Antibody Fv mutations against a NifU family protein

A cysteine in a surface loop marks this site, with a second cysteine and a helical arginine close by. The target is a SUF system NifU family Fe-S cluster assembly protein from a Chloroflexota bacterium, possibly a single domain of it. All structures and binding effects here are computed estimates that still need testing by experiment.

Target sequence: MDNLYRDFILEHYRTPHNKGHLDPHDLEFADSNPTCGDEMSMTIQLDESREHIADVAFDGRGCAISQASASILTDDLRGKSLDAIKAMDPKELLDELGVPIGPARLKCALLSYKVLQGAVRGSEVAWPKEAEAVAGA

Starting Fv: VH: QVQLQESGPGLVKPSETLSLTCTVSGYSISNGFTWNWIRQPFGKGLEWMGYISYDGSTKFNPSLKNRVTISRDTSKNQFSLKLSSVTAADTAVYYCARLSHYPESHYWGQGTTVTVSS VL: DIQMTQSPSSLSASVGDRVTITCRASQDISYDLNWYQQKPGKAPKLLIYYTDLLQSGVPSRFSGSGSGTDYTFTISSLQPEDIATYFCQQDWSYPLTFGGGTKLEIK

A model of the two together, with the target as the first chain:
């Protein structure tokens, strides 16, 4: 694996994109990964149709992977419909990180996805199966 | 301020069960994290023995061949190690620890020495 | 299980020297590598996590690097208080495993 992908993760960790809190906001959710002590929230502004994301922010604390994942994920959201977000494959987020994620860190990597799904759906969602210790093929 | 402190007998006879308790202050063990036991034979490296998670689930090092049990008493904010059928090879310093991947989450006890001898 | 092979097992250096310790994993651990310092009679102290991120309060003379299976810990200018044993540790998967340690002495 090339250090360029590692530098991408570190850039998003050290200088996170979209970190903060939107006020006012249309959607909000907070969740955690208690095993690692990660905590995260997201605030979302919708466009006038209330069908698309106009702006997004995340806040929280946690390991380098959880923070970088949130920064990377939230860079991709503006303009997407809520239906596209609900249909999002969590493997796409894992692929965007550009480095393999070990079984001990899968929840770190996917907490941002879980929080986003909670925000869009209006309630807590289950961990995606990709967050389990056994990675898919 | 999170603190972990090991306690238990310092001497255990061969073939018996080693039993240690970790008392945690400053954080409820049922609220988060994994609560780990790690040991270090004198002059050697560290060996992760297992954990009990905030939700009561456990995971053990397969190298210990099912000799290890970890349990908790949430009312006392304690978690405990039992290691059965001990031999001289189990003589070590035993640490309890809260391990994590982000700054300021890592806490280790001071360690307690257990000697296995007749 | 992921075996961690650490070298050298002991090292003697002078104050001001650059010190390098290496750690090799039996499989790719994709940056999931930590470094600990352990002084005599004390519990290990985390210095570096995720290959090269310094724990709060750790002096900048300590650094880490590496990828895949091969990782390096460096002290850029050795100080007298750096006498300790140093361990690498992977947290890619359970069981968590540690390197055998490097005892660092100052001559």

Numbering runs sequentially along each chain and follows no antibody scheme. Binder residues are marked heavy or light, and all others belong to the target. Each round mutates the parent sequence, meaning the best design so far.

At the start, the heavy chain covers the target loops around C36 and C63. The light chain meets the helix bearing R6, L10 and Y13, and the stretch from P100 to R105.

1. Light S30D is a predicted loss for binding. This CDR-L1 serine hydrogen-bonds to the backbone of target P100, whereas aspartate only rests against the proline. A carboxylate cannot donate a hydrogen bond as a hydroxyl can, which probably explains the loss. The parent sequence stays.

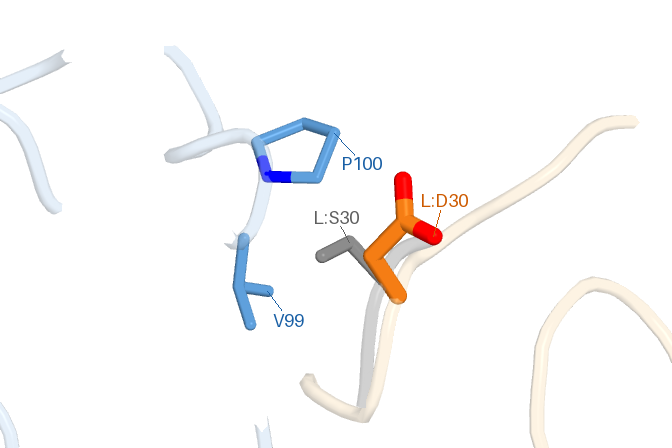
Light S30D beside target V99 and P100, with the old side chain gray, the new one orange and target residues blue. Each close-up shows one of several predicted models, with close polar atoms joined by dashes; a bond that most other predictions lack is treated as absent in the text.

2. My guess from the model is that heavy Y102R strengthens binding. In CDR-H3, arginine keeps tyrosine's hydrogen bond to the target G37 backbone and its contact with G62 and C63. It adds a salt bridge to D38, which seems to outweigh the nearby positive charge of R61 and a lost bond from heavy S100 to C36. The mutation carries forward.

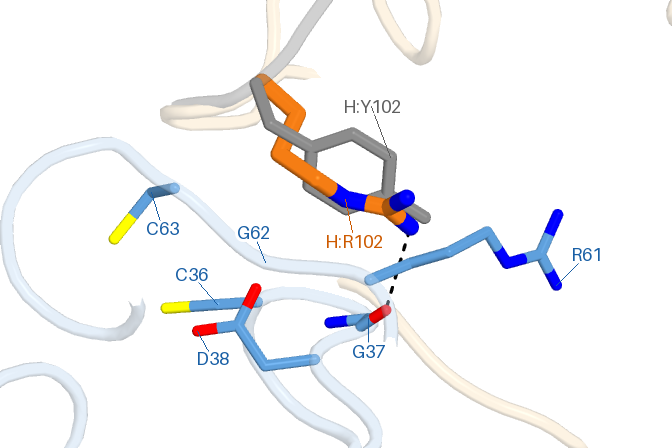
Heavy Y102R among target G37, D38, R61 and C63.

3. Judged against the parent sequence, the heavy R102D variant's modelled hold is neither firmer nor looser. Aspartate gives up the bonds to target G37 and D38 but pairs with R61, while heavy S100 regains its bond to C36. With an acid and a base both in reach, this patch apparently accepts either charge. Arginine stays.

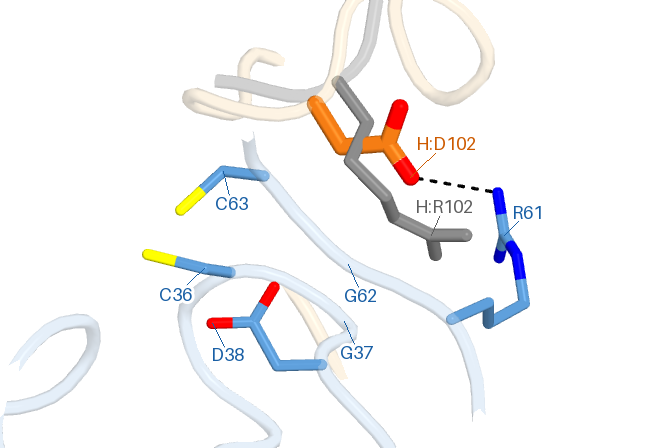
Heavy R102D near target D38, R61, G62 and C63.

4. Note re heavy Y54N with light D52T and D91G: predicted affinity weakens. In CDR-H2, a ring lying against target P34 and T35 gives way to a hydrogen bond with T35. Light T52 lacks the salt bridge to R6, light G91 only grazes the target, and heavy R102 loses its bridge to D38. The cost cannot be assigned to one mutation, and none is kept.

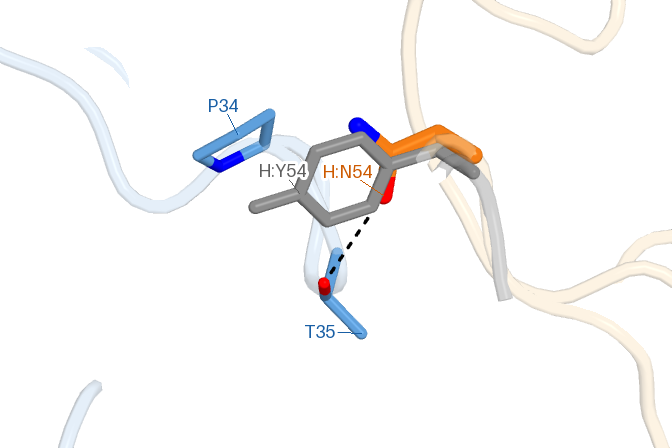
Heavy Y54N beside target P34 and T35.

5. Heavy Y51L and H101Q with light L53M are expected to lower affinity. Heavy position 51 makes no lasting contact either way. Heavy Q101 still meets target R105 but loses histidine's contact with C63 and its bond to the A104 backbone, while light M53 lets go of L10. Thinner coverage of the target is a plausible cause. The set is dropped.

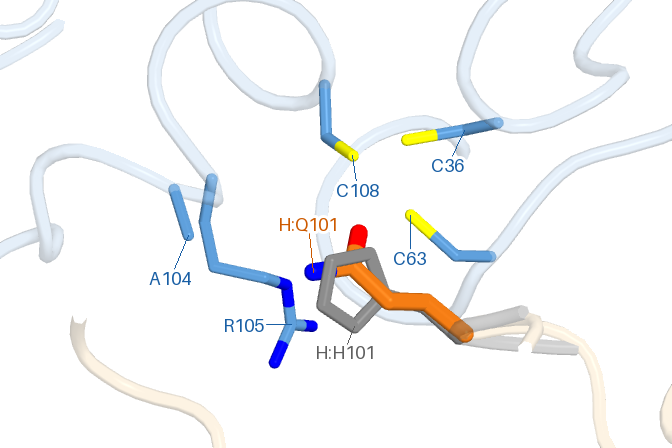
Heavy H101Q among target C36, C63, A104, R105 and C108.

6. Predicted affinity after light L53Y: about unchanged. The CDR-L2 tyrosine touches target Y13 but leaves L10, which light Y31 picks up. Salt bridges to D38 and R6 disappear as contact with A64 and R105 grows, so the shifts may cancel. Leucine stays.

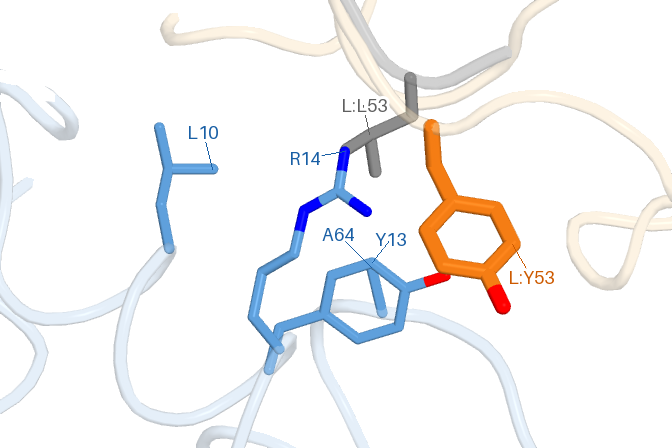
Light L53Y near target L10, Y13, R14 and A64.

7. Heavy F33T, Y54W and S100H together are a large predicted loss for binding. In the parent sequence, heavy F33 bonds backbone to backbone with target P34 and covers C36 and G37, heavy Y54 lies over P34 and T35, and heavy S100 brushes C36. The variant cannot be placed reliably on the target, so a disrupted fit to this loop is only an inference. It is discarded.

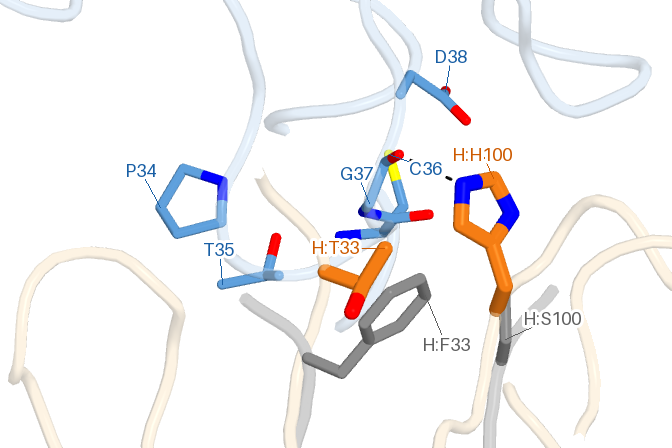
Heavy F33T and S100H with the target stretch from P34 to D38.

8. I expect that light Y31D with W92N weakens binding. Light D31 gains a salt bridge to target R6. In CDR-L3, light N92 retains the backbone bond to A104 but loses tryptophan's broad contact from P100 to P103. That surface probably matters more than the new charge pair. Neither mutation is kept.

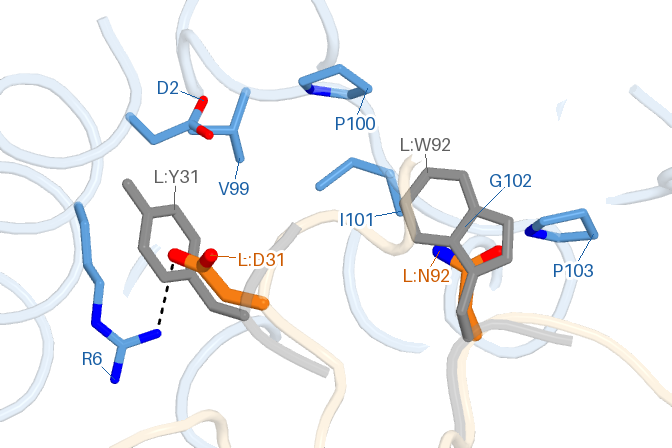
Light W92N and Y31D with target R6 and P100 to P103.

9. With heavy F33M and light D32Y and Y50R, the modelled hold is far looser than the parent sequence's. No trustworthy bound arrangement emerges, leaving the new contacts unknown. The mutations remove the acid paired with target R105, the ring over C36, and the ring against R6, L10 and I65. An arginine near R6 and R105 may also be repelled. The parent sequence stands.

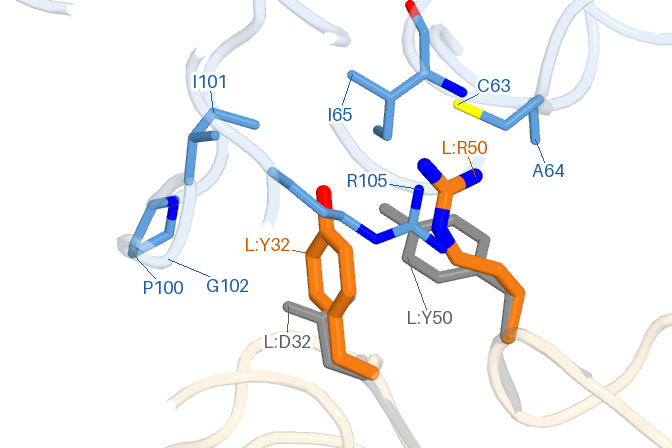
Light Y50R and D32Y, superimposed on the earlier design's bound position, near target I65 and R105.

10. Note re heavy R102W with light D52G: computed affinity stays about as is. Tryptophan hydrogen-bonds to target D38 and the C36 backbone while covering R61 to C63. Glycine forfeits the R6 salt bridge, so either the effects offset or both are small. Arginine, aspartate and tryptophan at heavy 102 all engage D38 or R61, which may be what tyrosine lacks. The pair is not adopted.

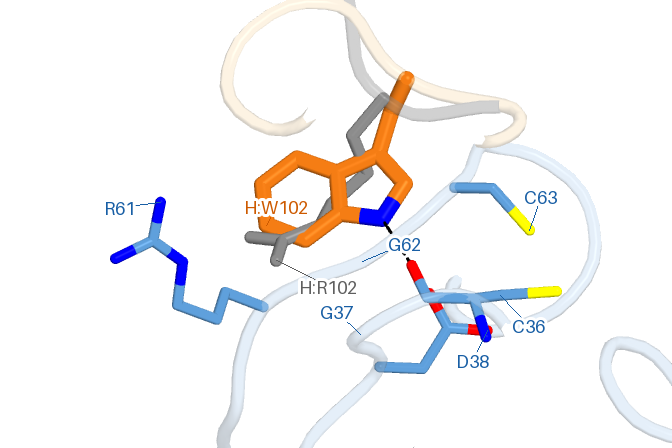
Heavy R102W among target C36, D38, R61 and C63.

11. Heavy K59Y and H101F are expected to raise affinity. Phenylalanine gives up histidine's hydrogen bond but nestles among target C36, C63, A104, R105 and C108. Cysteine sulfurs, an alanine methyl and arginine's hydrocarbon stem suit a nonpolar ring. Heavy 59 has no stable contact before or after, making heavy F101 the likelier contributor, though it is not tested alone. Both carry forward.

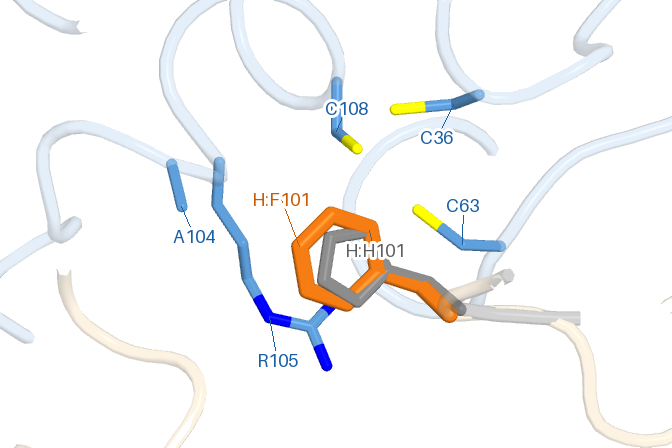
Heavy H101F among target C36, C63, A104, R105 and C108.

12. Predicted affinity after heavy F33L with light Y49E: greatly reduced. Leucine keeps the backbone bond to target P34 and contact with C36 but misses G37, and heavy R102 slips off C63. The light framework glutamate loses only a glancing touch on Y13. These modest changes do not explain so large a drop. Both mutations are discarded.

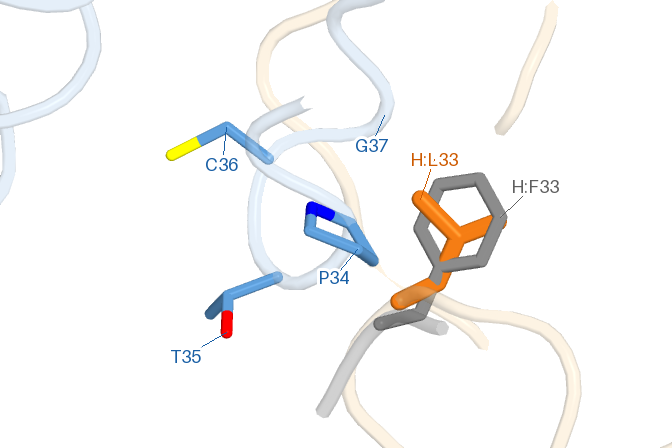
Heavy F33L beside target P34, T35, C36 and G37.

13. Heavy G32Y with light S93D is a predicted gain for binding. Where the CDR-H1 glycine hardly reaches target P34, tyrosine spreads over S32, P34, G37 and E39 and hydrogen-bonds to E39. Light D93 touches P103 much as serine does. The added ring is the more evident explanation, but this round does not separate the two. Both join the parent sequence.

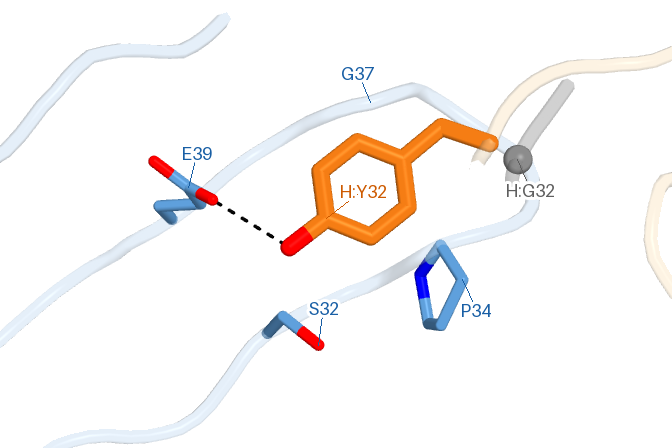
Heavy G32Y with target S32, P34, G37 and E39.

14. My reading of the prediction is that light S30L, Y31Q and D52W weaken binding sharply. Leucine loses the hydrogen bond to target P100, glutamine loses those that light Y31 now makes to D2 and N3, and tryptophan trades the R6 salt bridge for contact with R6 and L10. Light Y50 also disengages from that helix. A new bond from light S67 to D2 seems too little compensation. The set is dropped.

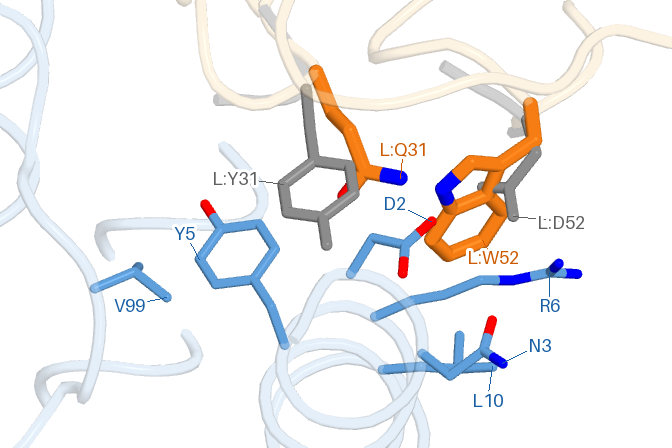
Light Y31Q and D52W near target D2, N3, R6 and L10.

15. Judged against the parent sequence, the light L53W and W92F variant has a looser predicted hold. Light W53 adds target A64 to its contacts, while light Y50 loses L10. Light F92 keeps G102, P103 and the A104 backbone bond but no longer reaches P100 or I101. Either site could be responsible, and neither mutation is kept.

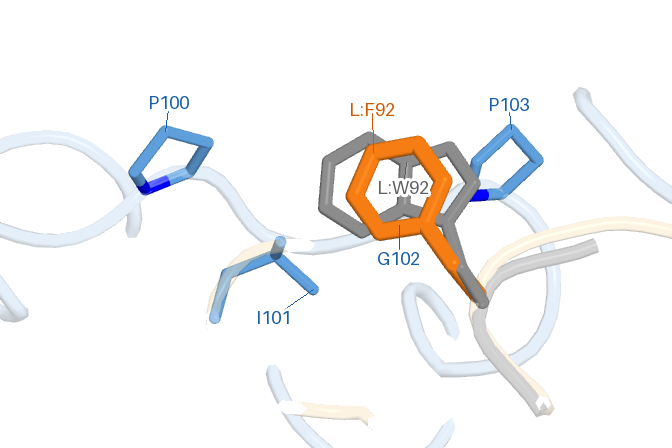
Light W92F along target P100, I101, G102 and P103.

16. Note re heavy T34V with light W92Y and L96F: predicted affinity improves. Light Y92 has the same reduced footprint as phenylalanine in round 15, so contact from here to target P100 and I101 appears dispensable in this combination. Light F96 newly reaches A104 as light Y94 leaves it, and light D91 gains a salt bridge to R105. These gains may outweigh contacts lost from light Y50 to R105 and light L53 to Y13. Heavy 34 only skims T35 either way. All three carry forward, with their separate effects unresolved.

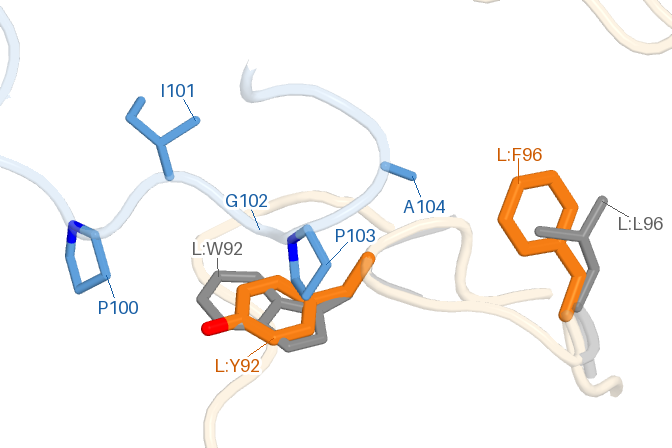
Light W92Y and L96F with the target stretch from P100 to A104.

The round 16 design is the best overall and is predicted to bind far better than the start, with a confidently modelled interface. It carries heavy G32Y, T34V, K59Y, H101F and Y102R, and light W92Y, S93D and L96F.

Final Fv: VH: QVQLQESGPGLVKPSETLSLTCTVSGYSISNYFVWNWIRQPFGKGLEWMGYISYDGSTYFNPSLKNRVTISRDTSKNQFSLKLSSVTAADTAVYYCARLSFRPESHYWGQGTTVTVSS VL: DIQMTQSPSSLSASVGDRVTITCRASQDISYDLNWYQQKPGKAPKLLIYYTDLLQSGVPSRFSGSGSGTDYTFTISSLQPEDIATYFCQQDYDYPFTFGGGTKLEIK

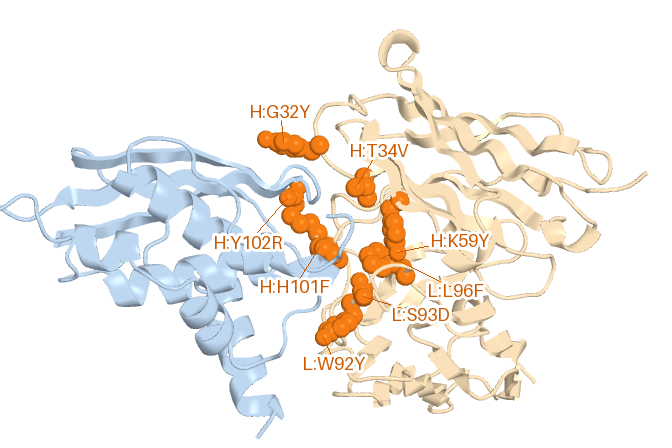
The final complex, with the target pale blue, the binder pale orange and side chains that differ from the start as orange spheres.

The predictions favor aromatic coverage of the target's cysteine region: tyrosine at heavy 32 and 54 and phenylalanine at heavy 33 around P34 to G37, with phenylalanine at heavy 101 among the cysteines. At heavy 102 they favor a side chain that bonds to D38 or R61, and either charge serves.

On the light chain, they favor acids at 32 and 91 facing target R105, a small hydrogen-bond donor at light 30, tyrosines at light 31 and 50 against the R6 helix, and rings at light 92 and 96 along G102 to A104. Light 53 tolerates tyrosine, and the light D52 salt bridge can be lost in some settings without a net predicted cost.

The models disfavor aspartate at light 30 and small polar replacements for interface rings. The steepest predicted losses come in rounds that replace heavy F33 or change light 30, 31 and 52 together. Most of these preferences rest on grouped mutations, so they are less certain for any single position.